Researcher: Which surface does this nanobody cover on its target, the toxin CcdB from Hyphomicrobiales?

Target: MARFRVYRLKQSETLVVDLQADLFDMLKTRIVAPLIPAHNIAHVMASLNPRATINGNAYVVAIHLLAAISLNELGELIGDLSNHRDKIVAATDFAFQGF

Starting binder: QVQLAETGGGLVQPGGARTLSCAASESIANAYDVGWYRQAPGKPRELVAEILRGGDTNYGDSLKGRFTISRDNAANTVNLQMNNLAPEDTALYYCNAEILRRRGIYDYWGQGTQVTVSS

Predicted complex (target, then binder):
């Protein structure tokens, strides 16, 4: 597992992005944010919900919905959002720092 | 405030080509992403192409390599070259930029330019 990898959850088919630092890979949980298809969201706050693209489809990264999930709940590796790192990091900073 | 203005739309025959251009009122060289979306009547808005800050590009799944996005930082424009156009490409095309400001990430959209592909 690595930060910015995208997984499908086993039970819900929801896509999540792993946001936990790689230093903490020994933990039994990962801190994730869900990916919501961009067309399902009428209103987004871009500071907390940056857009991301997976396999040619647009999503928003719902930073305000951060959650810890068990490793047992992570399913198929779908992709990697490391090329969106700067704005995802800015959104997590905004969520915790307000700037 | 960043203003985005699209040009280059219009009527085109199937198989034709067209270049869309988006002019930004401020520098977008350091935008997190800049890109193009489209919306056909009765359908959701979908990604066409984007350029990320690091230079990576992403294209919408349905485009099959027919479109190319480019950025001209000197002209402060984002261009979309569209080739081999088909009736299913008929849509309103929007320019987009996500830009970091002092108080967060701001999402800017143009008014859109219509591309109509008809025989």
């Amino acid at each position: 597992m690595a930060r910015f990898r995208v997984y499908r959850l086993k039970q819900s088919e929801t896509l999540v992005v792993d946001l936990q630092a790689d230093l903490f890979d020994m933990l039994k949980t990962r801190i994730v944010a869900p990916l919501i298809p961009a067309h399902n969201i009428a209103h987004v706050m871009a500071s907390l919900n940056p857009r991301a693209t997976i396999n040619g489809n647009a999503y928003v990264v719902a930073i305000h919905l951060l959650a810890a999930i068990s490793l047992n709940e992570l399913g198929e590796l779908i992709g990697d959002l490391s090329n969106h790192r700067d704005k995802i990091v800015a959104a997590t900073d905004f969520a915790f720092q307000g700037f | 405030q960043v203003q985005l203005a699209e040009t280059g739309g219009g009527l085109v025959q199937p198989g034709g080509a067209r270049t869309l251009s988006c002019a930004a009122s401020e520098s977008i060289a350091n935008a997190y992403d800049v890109g193009w979306y489209r919306q056909a009547p009765g359908k959701p808005r979908e990604l066409v192409a984007e350029i990320l800050r690091g230079g990576d590009t992403n294209y919408g799944d349905s485009l099959k390599g027919r479109f190319t996005i480019s950025r001209d930082n000197a002209a402060n424009t984002v261009n979309l070259q569209m080739n081999n156009l088909a009736p299913e490409d008929t849509a309103l095309y929007y320019c987009n930029a996500e830009i970091l400001r002092r108080r967060g990430i701001y999402d800017y959209w143009g008014q859109g330019t219509q591309v109509t592909v008809s025989s």

Modeller: It covers a patch of helix, strand and loop that includes the target's basic R51 and K87, acidic D86, and polar T53 and N83. Numbering runs sequentially along each chain, without an antibody scheme. Every structure and outcome here is a computed prediction, with no laboratory measurement behind it.

Researcher: Should D56N bind the target worse than the starting design?

Modeller: Yes, it is predicted to bind worse. D56 in CDR2 only grazes target N83, yet with asparagine the binder has no reliable placement. The negative charge may matter, though so faint a contact explains little. The start remains the running best.

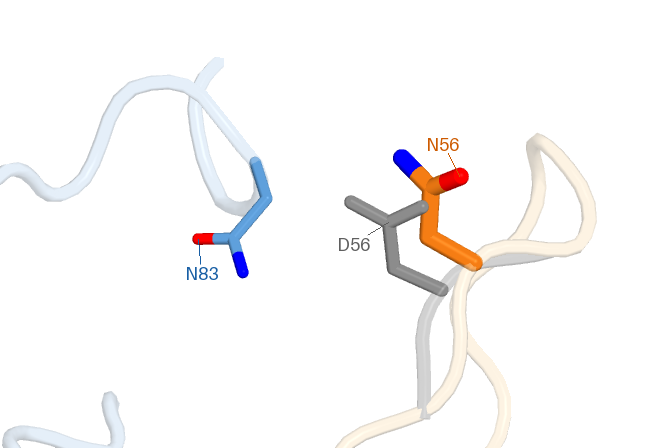
D56N near target N83, with the old side chain gray, the new one orange and target residues blue. In every panel, a dashed line is a polar contact in that particular model; some don't hold up in repeat predictions, and the text doesn't count them.

Researcher: Is D33S+N96Q a weaker or stronger partner?

Modeller: Stronger, the prediction suggests, so it becomes the running best. Serine in CDR1 gives up D33's salt bridge to target K87, and glutamine in CDR3 loses N96's hydrogen bond to target R51. Binder Y37's hydrogen bond and E98's salt bridge to R51 also go, while E98 now packs against K87. These mostly lost contacts don't explain the gain, and neither edit can take sole credit.

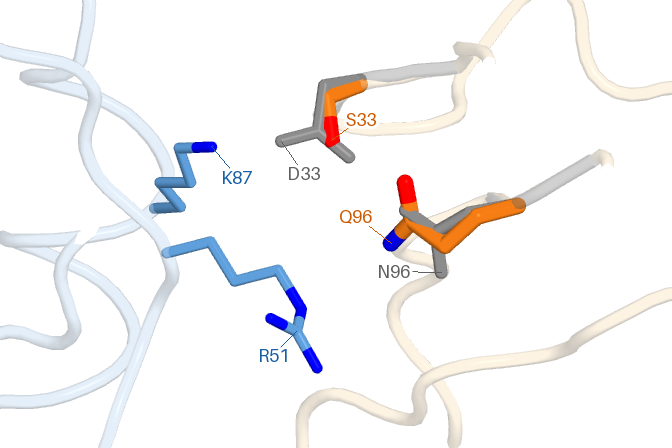
D33S+N96Q with target R51 and K87.

Researcher: Does L52Q weaken or strengthen the grip?

Modeller: It greatly weakens the predicted grip. L52 in CDR2 rests against target N83 and H84, and the glutamine design has no dependable pose. Although those neighbours are polar, the spot seems to suit a compact, nonpolar side chain. We keep leucine.

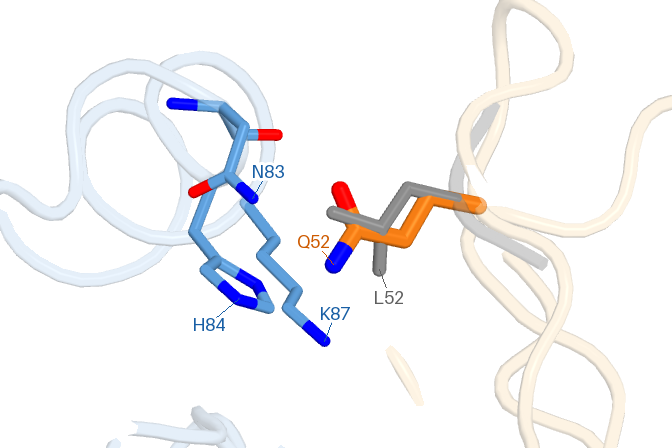
L52Q with target N83, H84 and K87.

Researcher: Could I105F+D107E weaken the interaction?

Modeller: Yes, it likely weakens it severely. In CDR3, I105 packs against target K87 and makes a backbone hydrogen bond with target S47, while D107 forms a salt bridge with target R51. The variant has no trustworthy pose. A bulkier ring or a longer acid could each spoil the fit, and both edits are dropped.

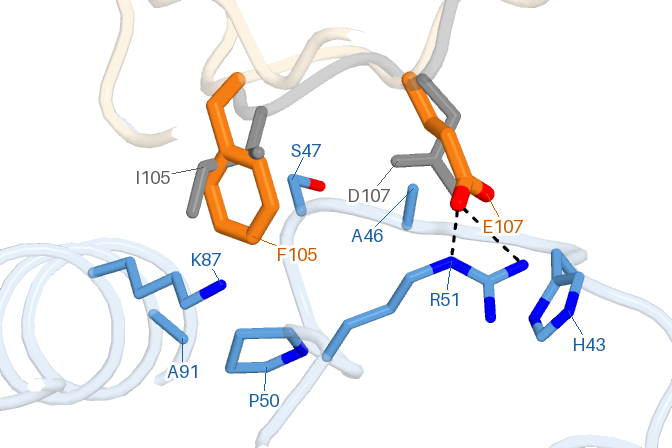
I105F+D107E with target residues including S47, R51 and K87.

Researcher: Does N58S+E98L impair binding?

Modeller: Yes, predicted binding is badly impaired, leaving no clear pose. N58 in CDR2 lies against target T53. E98 in CDR3 hydrogen bonds to target R51's backbone, forms a salt bridge with target K87 and packs against both. Leucine cannot make those polar bonds, a plausible cause, though N58S may contribute. Neither stays.

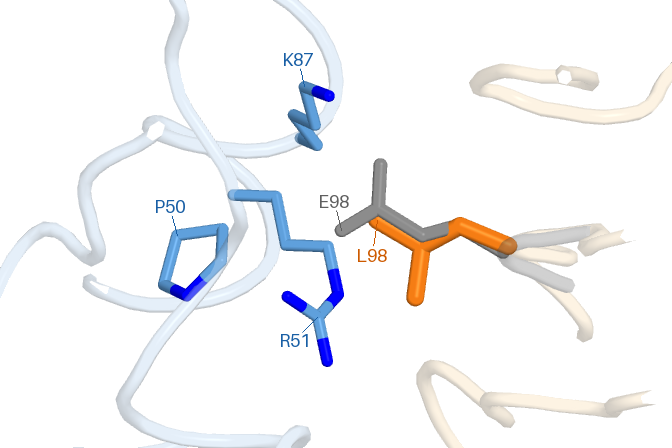
E98L laid onto the earlier design's pose, with target P50, R51 and K87.

Researcher: With S33E, does the binder hold on any differently?

Modeller: Yes, its modelled hold is weaker, so serine stays. An acid might be expected to pair with target K87, but glutamate only brushes it, as serine does. Binder Y32 also loses contact with target A90. The edit seems to add bulk and charge without gaining a partner.

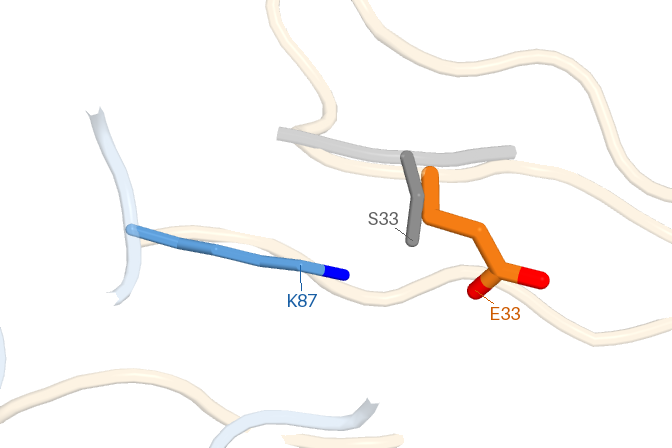
S33E beside target K87.

Researcher: Should N58Y+G104Q bind worse than the running best?

Modeller: Yes, far worse in the prediction, with no settled pose. A large ring replaces N58 against target T53, and CDR3's G104, which skims target S47 and F94, gains a side chain. Crowding at T53 is possible, but the two effects can't be separated. Both edits are discarded.

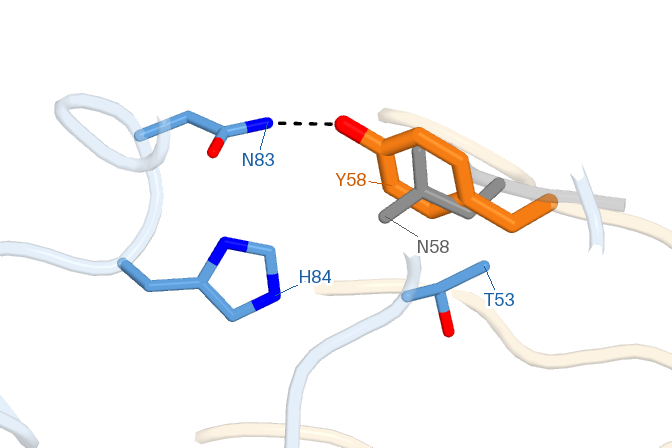
N58Y with target T53, N83 and H84.

Researcher: Is L100G a weaker or stronger partner?

Modeller: It is predicted to be stronger and becomes the running best. Neither leucine nor glycine at this CDR3 position keeps in contact with the target, and binder Y32 loses its packing against target A90. The contacts don't account for the gain; perhaps glycine lets the loop settle more easily.

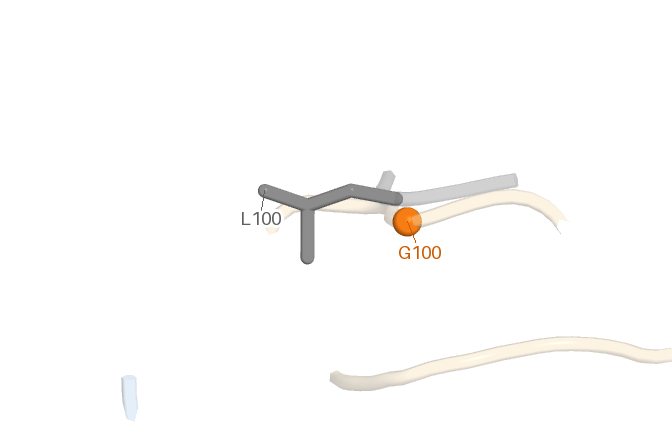
L100G, with no target residue close enough to draw.

Researcher: Does R101P weaken or strengthen the grip?

Modeller: It sharply weakens the modelled grip and is not kept. R101 in CDR3 has no lasting target contact, yet the proline design cannot be placed reliably. Proline restricts the backbone and removes its amide hydrogen, so it may distort the loop carrying binder E98, I105 and D107.

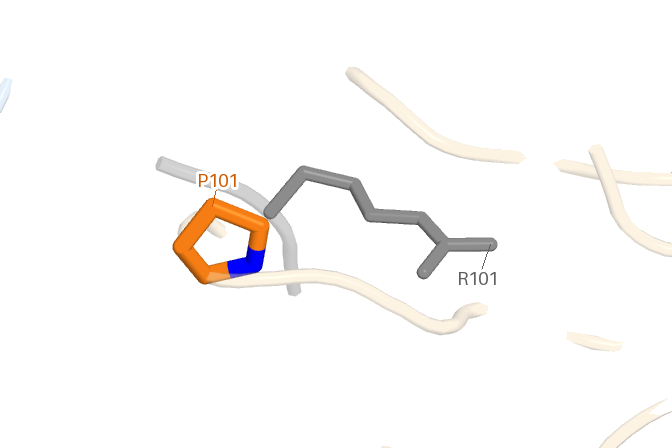
R101P laid onto the earlier design's pose, with no target residue close enough to draw.

Researcher: Could Y32F+G104R weaken the interaction?

Modeller: Unlikely; it is predicted to strengthen it, making this the running best. F32 in CDR1 packs against target D86 and K87 just as tyrosine does. R104 lies against target F94, which glycine hardly reaches, and arginine suits an aromatic neighbour. Binder R103 now meets target F99, and binder D61 packs and forms a backbone hydrogen bond with target G56, although I105 loses its backbone-to-backbone bond with target S47. The wider contact may help, but the credit belongs to the pair.

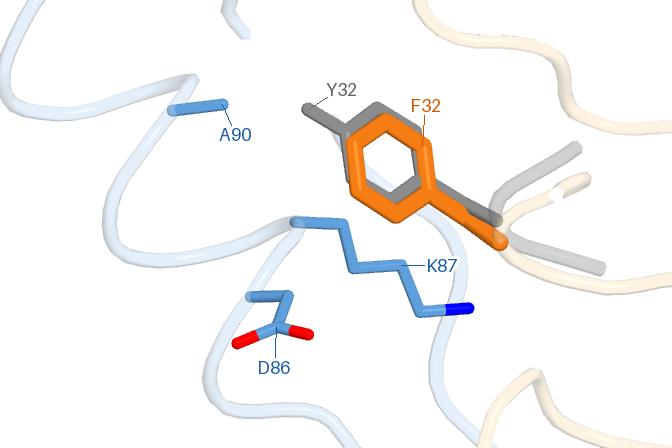
Y32F with target D86, K87 and A90.

Researcher: Does Y59A+E98L impair binding?

Modeller: Yes, heavily, according to the prediction, and no reliable pose remains. Y59 in CDR2 has only a glancing contact with target G56, whereas leucine again removes the carboxylate that binds target R51's backbone and K87. That points toward E98L without isolating it. Both edits are set aside.

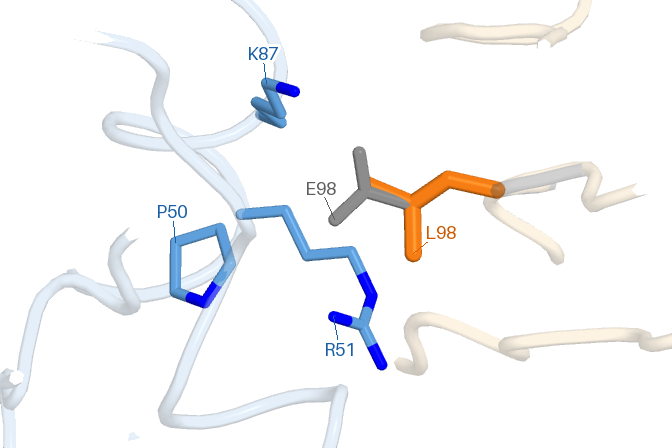
E98L laid onto the earlier design's pose, with target P50, R51 and K87.

Researcher: With D107G, does the binder hold on any differently?

Modeller: Yes, it loses much of its predicted hold and has no clear pose. Glycine removes the side chain that forms the salt bridge with target R51. As a lone edit, this suggests that the aspartate anchors CDR3, and D107 stays.

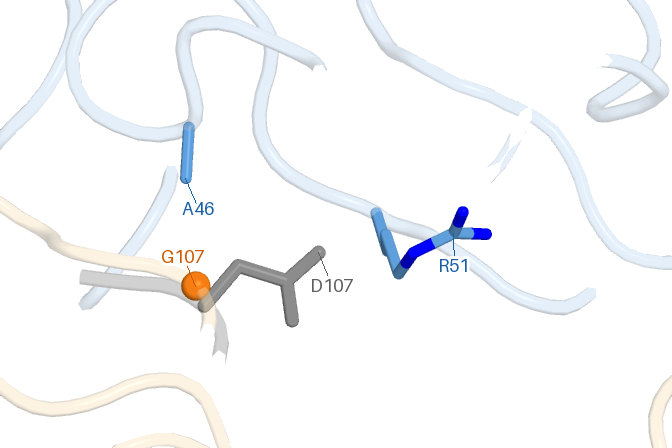
D107G with target A46 and R51.

Researcher: Should Q96E+I105Q bind worse than the running best?

Modeller: Yes, it is expected to bind far worse, so neither edit is kept. E96 gains a salt bridge to target R51, which glutamine only grazes. Q105 retains isoleucine's contacts with target A46 and S47, but trades packing against target K87 for a hydrogen bond to its backbone. Binder D61 stops packing against target G56. The new polar bonds may not repay the lost packing, or E96 may sit too near the binder's other acids.

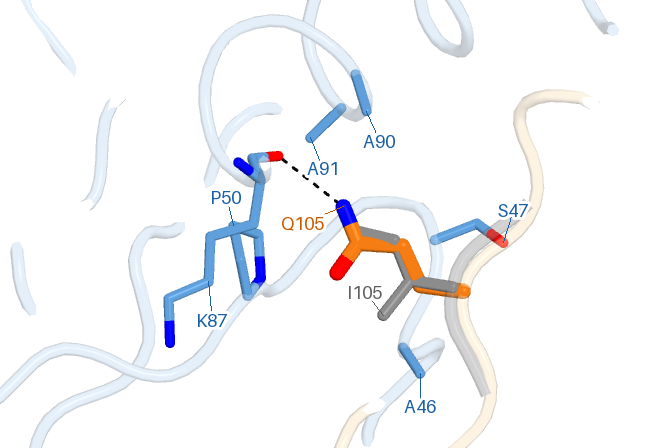
I105Q with target residues including A46, S47 and K87.

Researcher: Is E98D a weaker or stronger partner?

Modeller: Weaker, as modelled, so glutamate stays. Aspartate keeps the salt bridge to target K87, and binder S33 gains a hydrogen bond to that lysine. But being one carbon shorter, it loses the bond to target R51's backbone and the packing against both residues. Reach appears to matter even when charge is preserved.

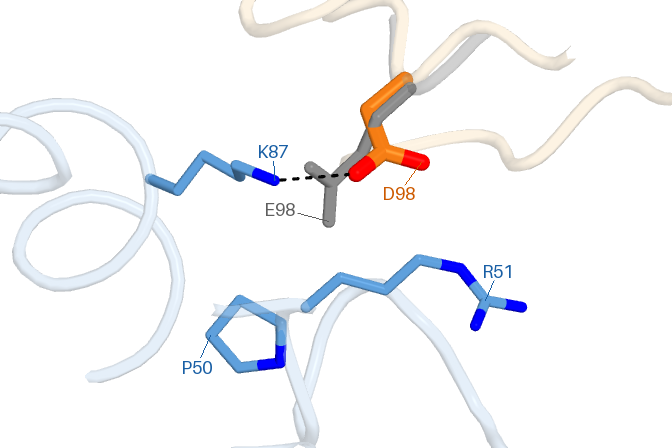
E98D with target P50, R51 and K87.

Researcher: Does D56G+D107N weaken or strengthen the grip?

Modeller: It weakens the computed grip drastically, leaving no dependable pose. In the running best, D56 packs against and hydrogen bonds to target N83, which glycine has no side chain to do. Asparagine at 107 keeps aspartate's shape but cannot form a salt bridge with target R51. Either loss could be responsible, and neither edit goes forward.

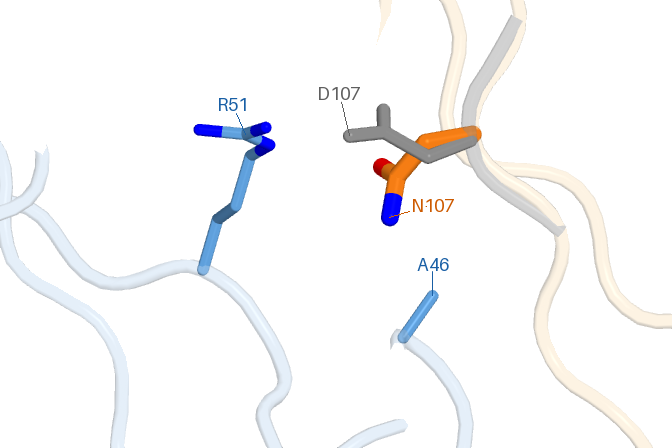
D107N laid onto the earlier design's pose, with target A46 and R51.

Researcher: Could D56G+E98V weaken the interaction?

Modeller: Yes, it probably weakens it greatly, with no settled pose. Glycine again removes the side chain that meets target N83. Valine is short and nonpolar, unable to replace E98's bonds to target R51 and K87. The individual effects are unresolved, and the running best stands.

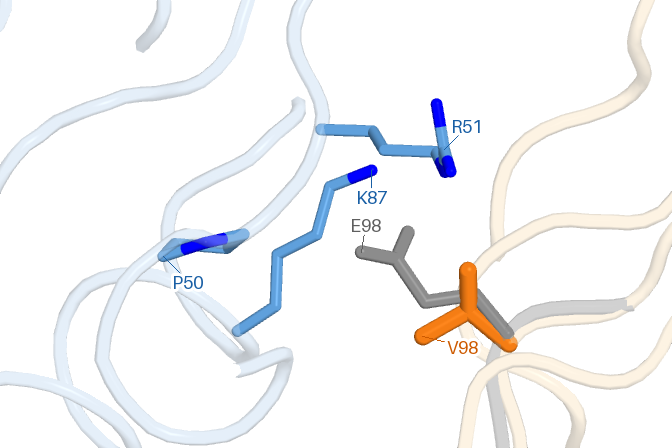
E98V laid onto the earlier design's pose, with target P50, R51 and K87.

Researcher: Does F32D+L52E impair binding?

Modeller: Yes, predicted binding is severely impaired and the pose becomes uncertain. Acids replace the ring against target D86 and K87 and the leucine against target N83 and H84. Both sacrifice nonpolar packing, and target D86 may repel the added charge. Both edits are dropped.

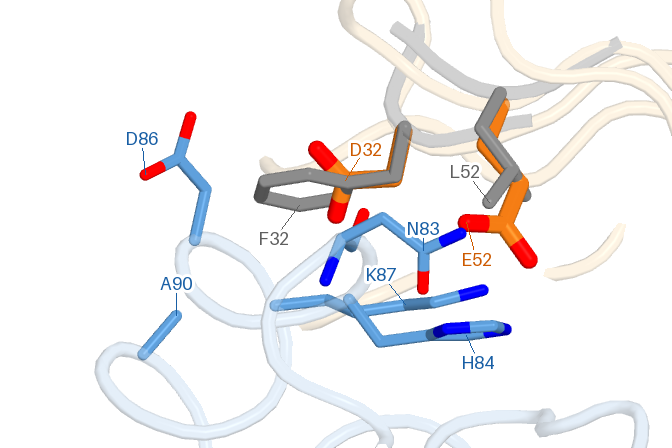
F32D+L52E laid onto the earlier design's pose, with target N83, H84, D86, K87 and A90.

Researcher: With D107R, does the binder hold on any differently?

Modeller: Yes, its predicted hold is far weaker, with no reliable placement. A positive side chain replaces the acid paired with target R51, presumably turning attraction into repulsion. Aspartate stays.

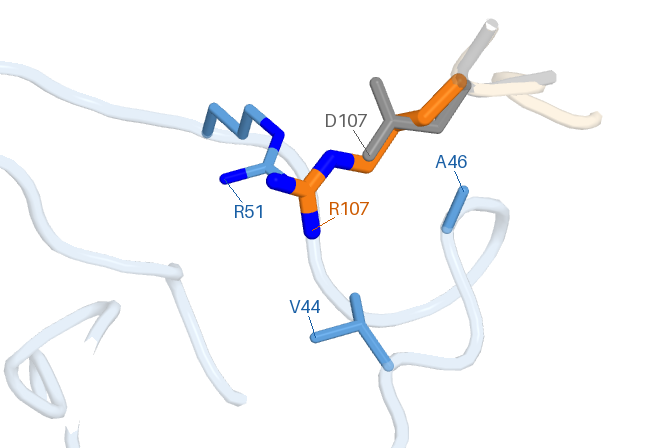
D107R laid onto the earlier design's pose, with target V44, A46 and R51.

Researcher: Which design is best overall?

Modeller: The one carrying Y32F+D33S+N96Q+L100G+G104R. It is predicted to bind far better than the start, though its modelled interface is only moderately confident.

Final binder: QVQLAETGGGLVQPGGARTLSCAASESIANAFSVGWYRQAPGKPRELVAEILRGGDTNYGDSLKGRFTISRDNAANTVNLQMNNLAPEDTALYYCQAEIGRRRRIYDYWGQGTQVTVSS

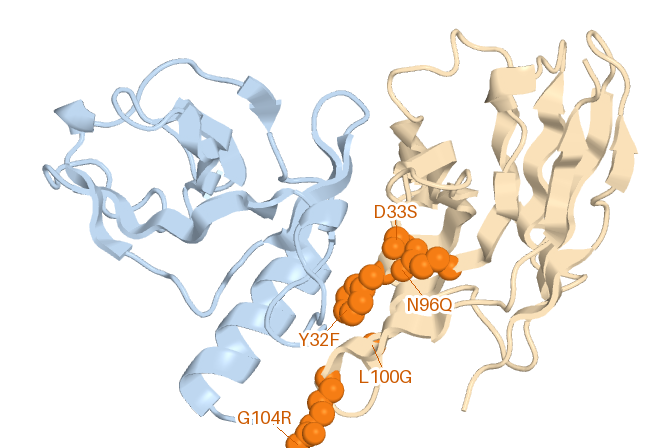
The whole final complex, with the target pale blue, the binder pale orange and side chains that differ from the start as orange spheres.

Researcher: What does this target want from a binder?

Modeller: The predictions favor two well-placed acids: glutamate at binder 98, long enough to reach both target K87 and R51's backbone, and aspartate at 107 facing R51. They also favor leucine at 52 against target N83 and H84, and aspartate at 56 beside N83.

With less direct evidence, they favor an aromatic at binder 32 against target D86 and K87, isoleucine at 105 against target A46, S47 and K87, and arginine at 104 against target F94. Binder E50's hydrogen bond to target T53 and binder R53's salt bridge to target D86 are present in the first and final designs but untested.

Within the binder, serine at 33 and glycine at 100 are preferred. The predictions argue against shortening E98, removing or reversing D107's charge, making L52 polar or putting proline at 101. An acid placed near this target's basic residues is no guarantee of a better predicted fit.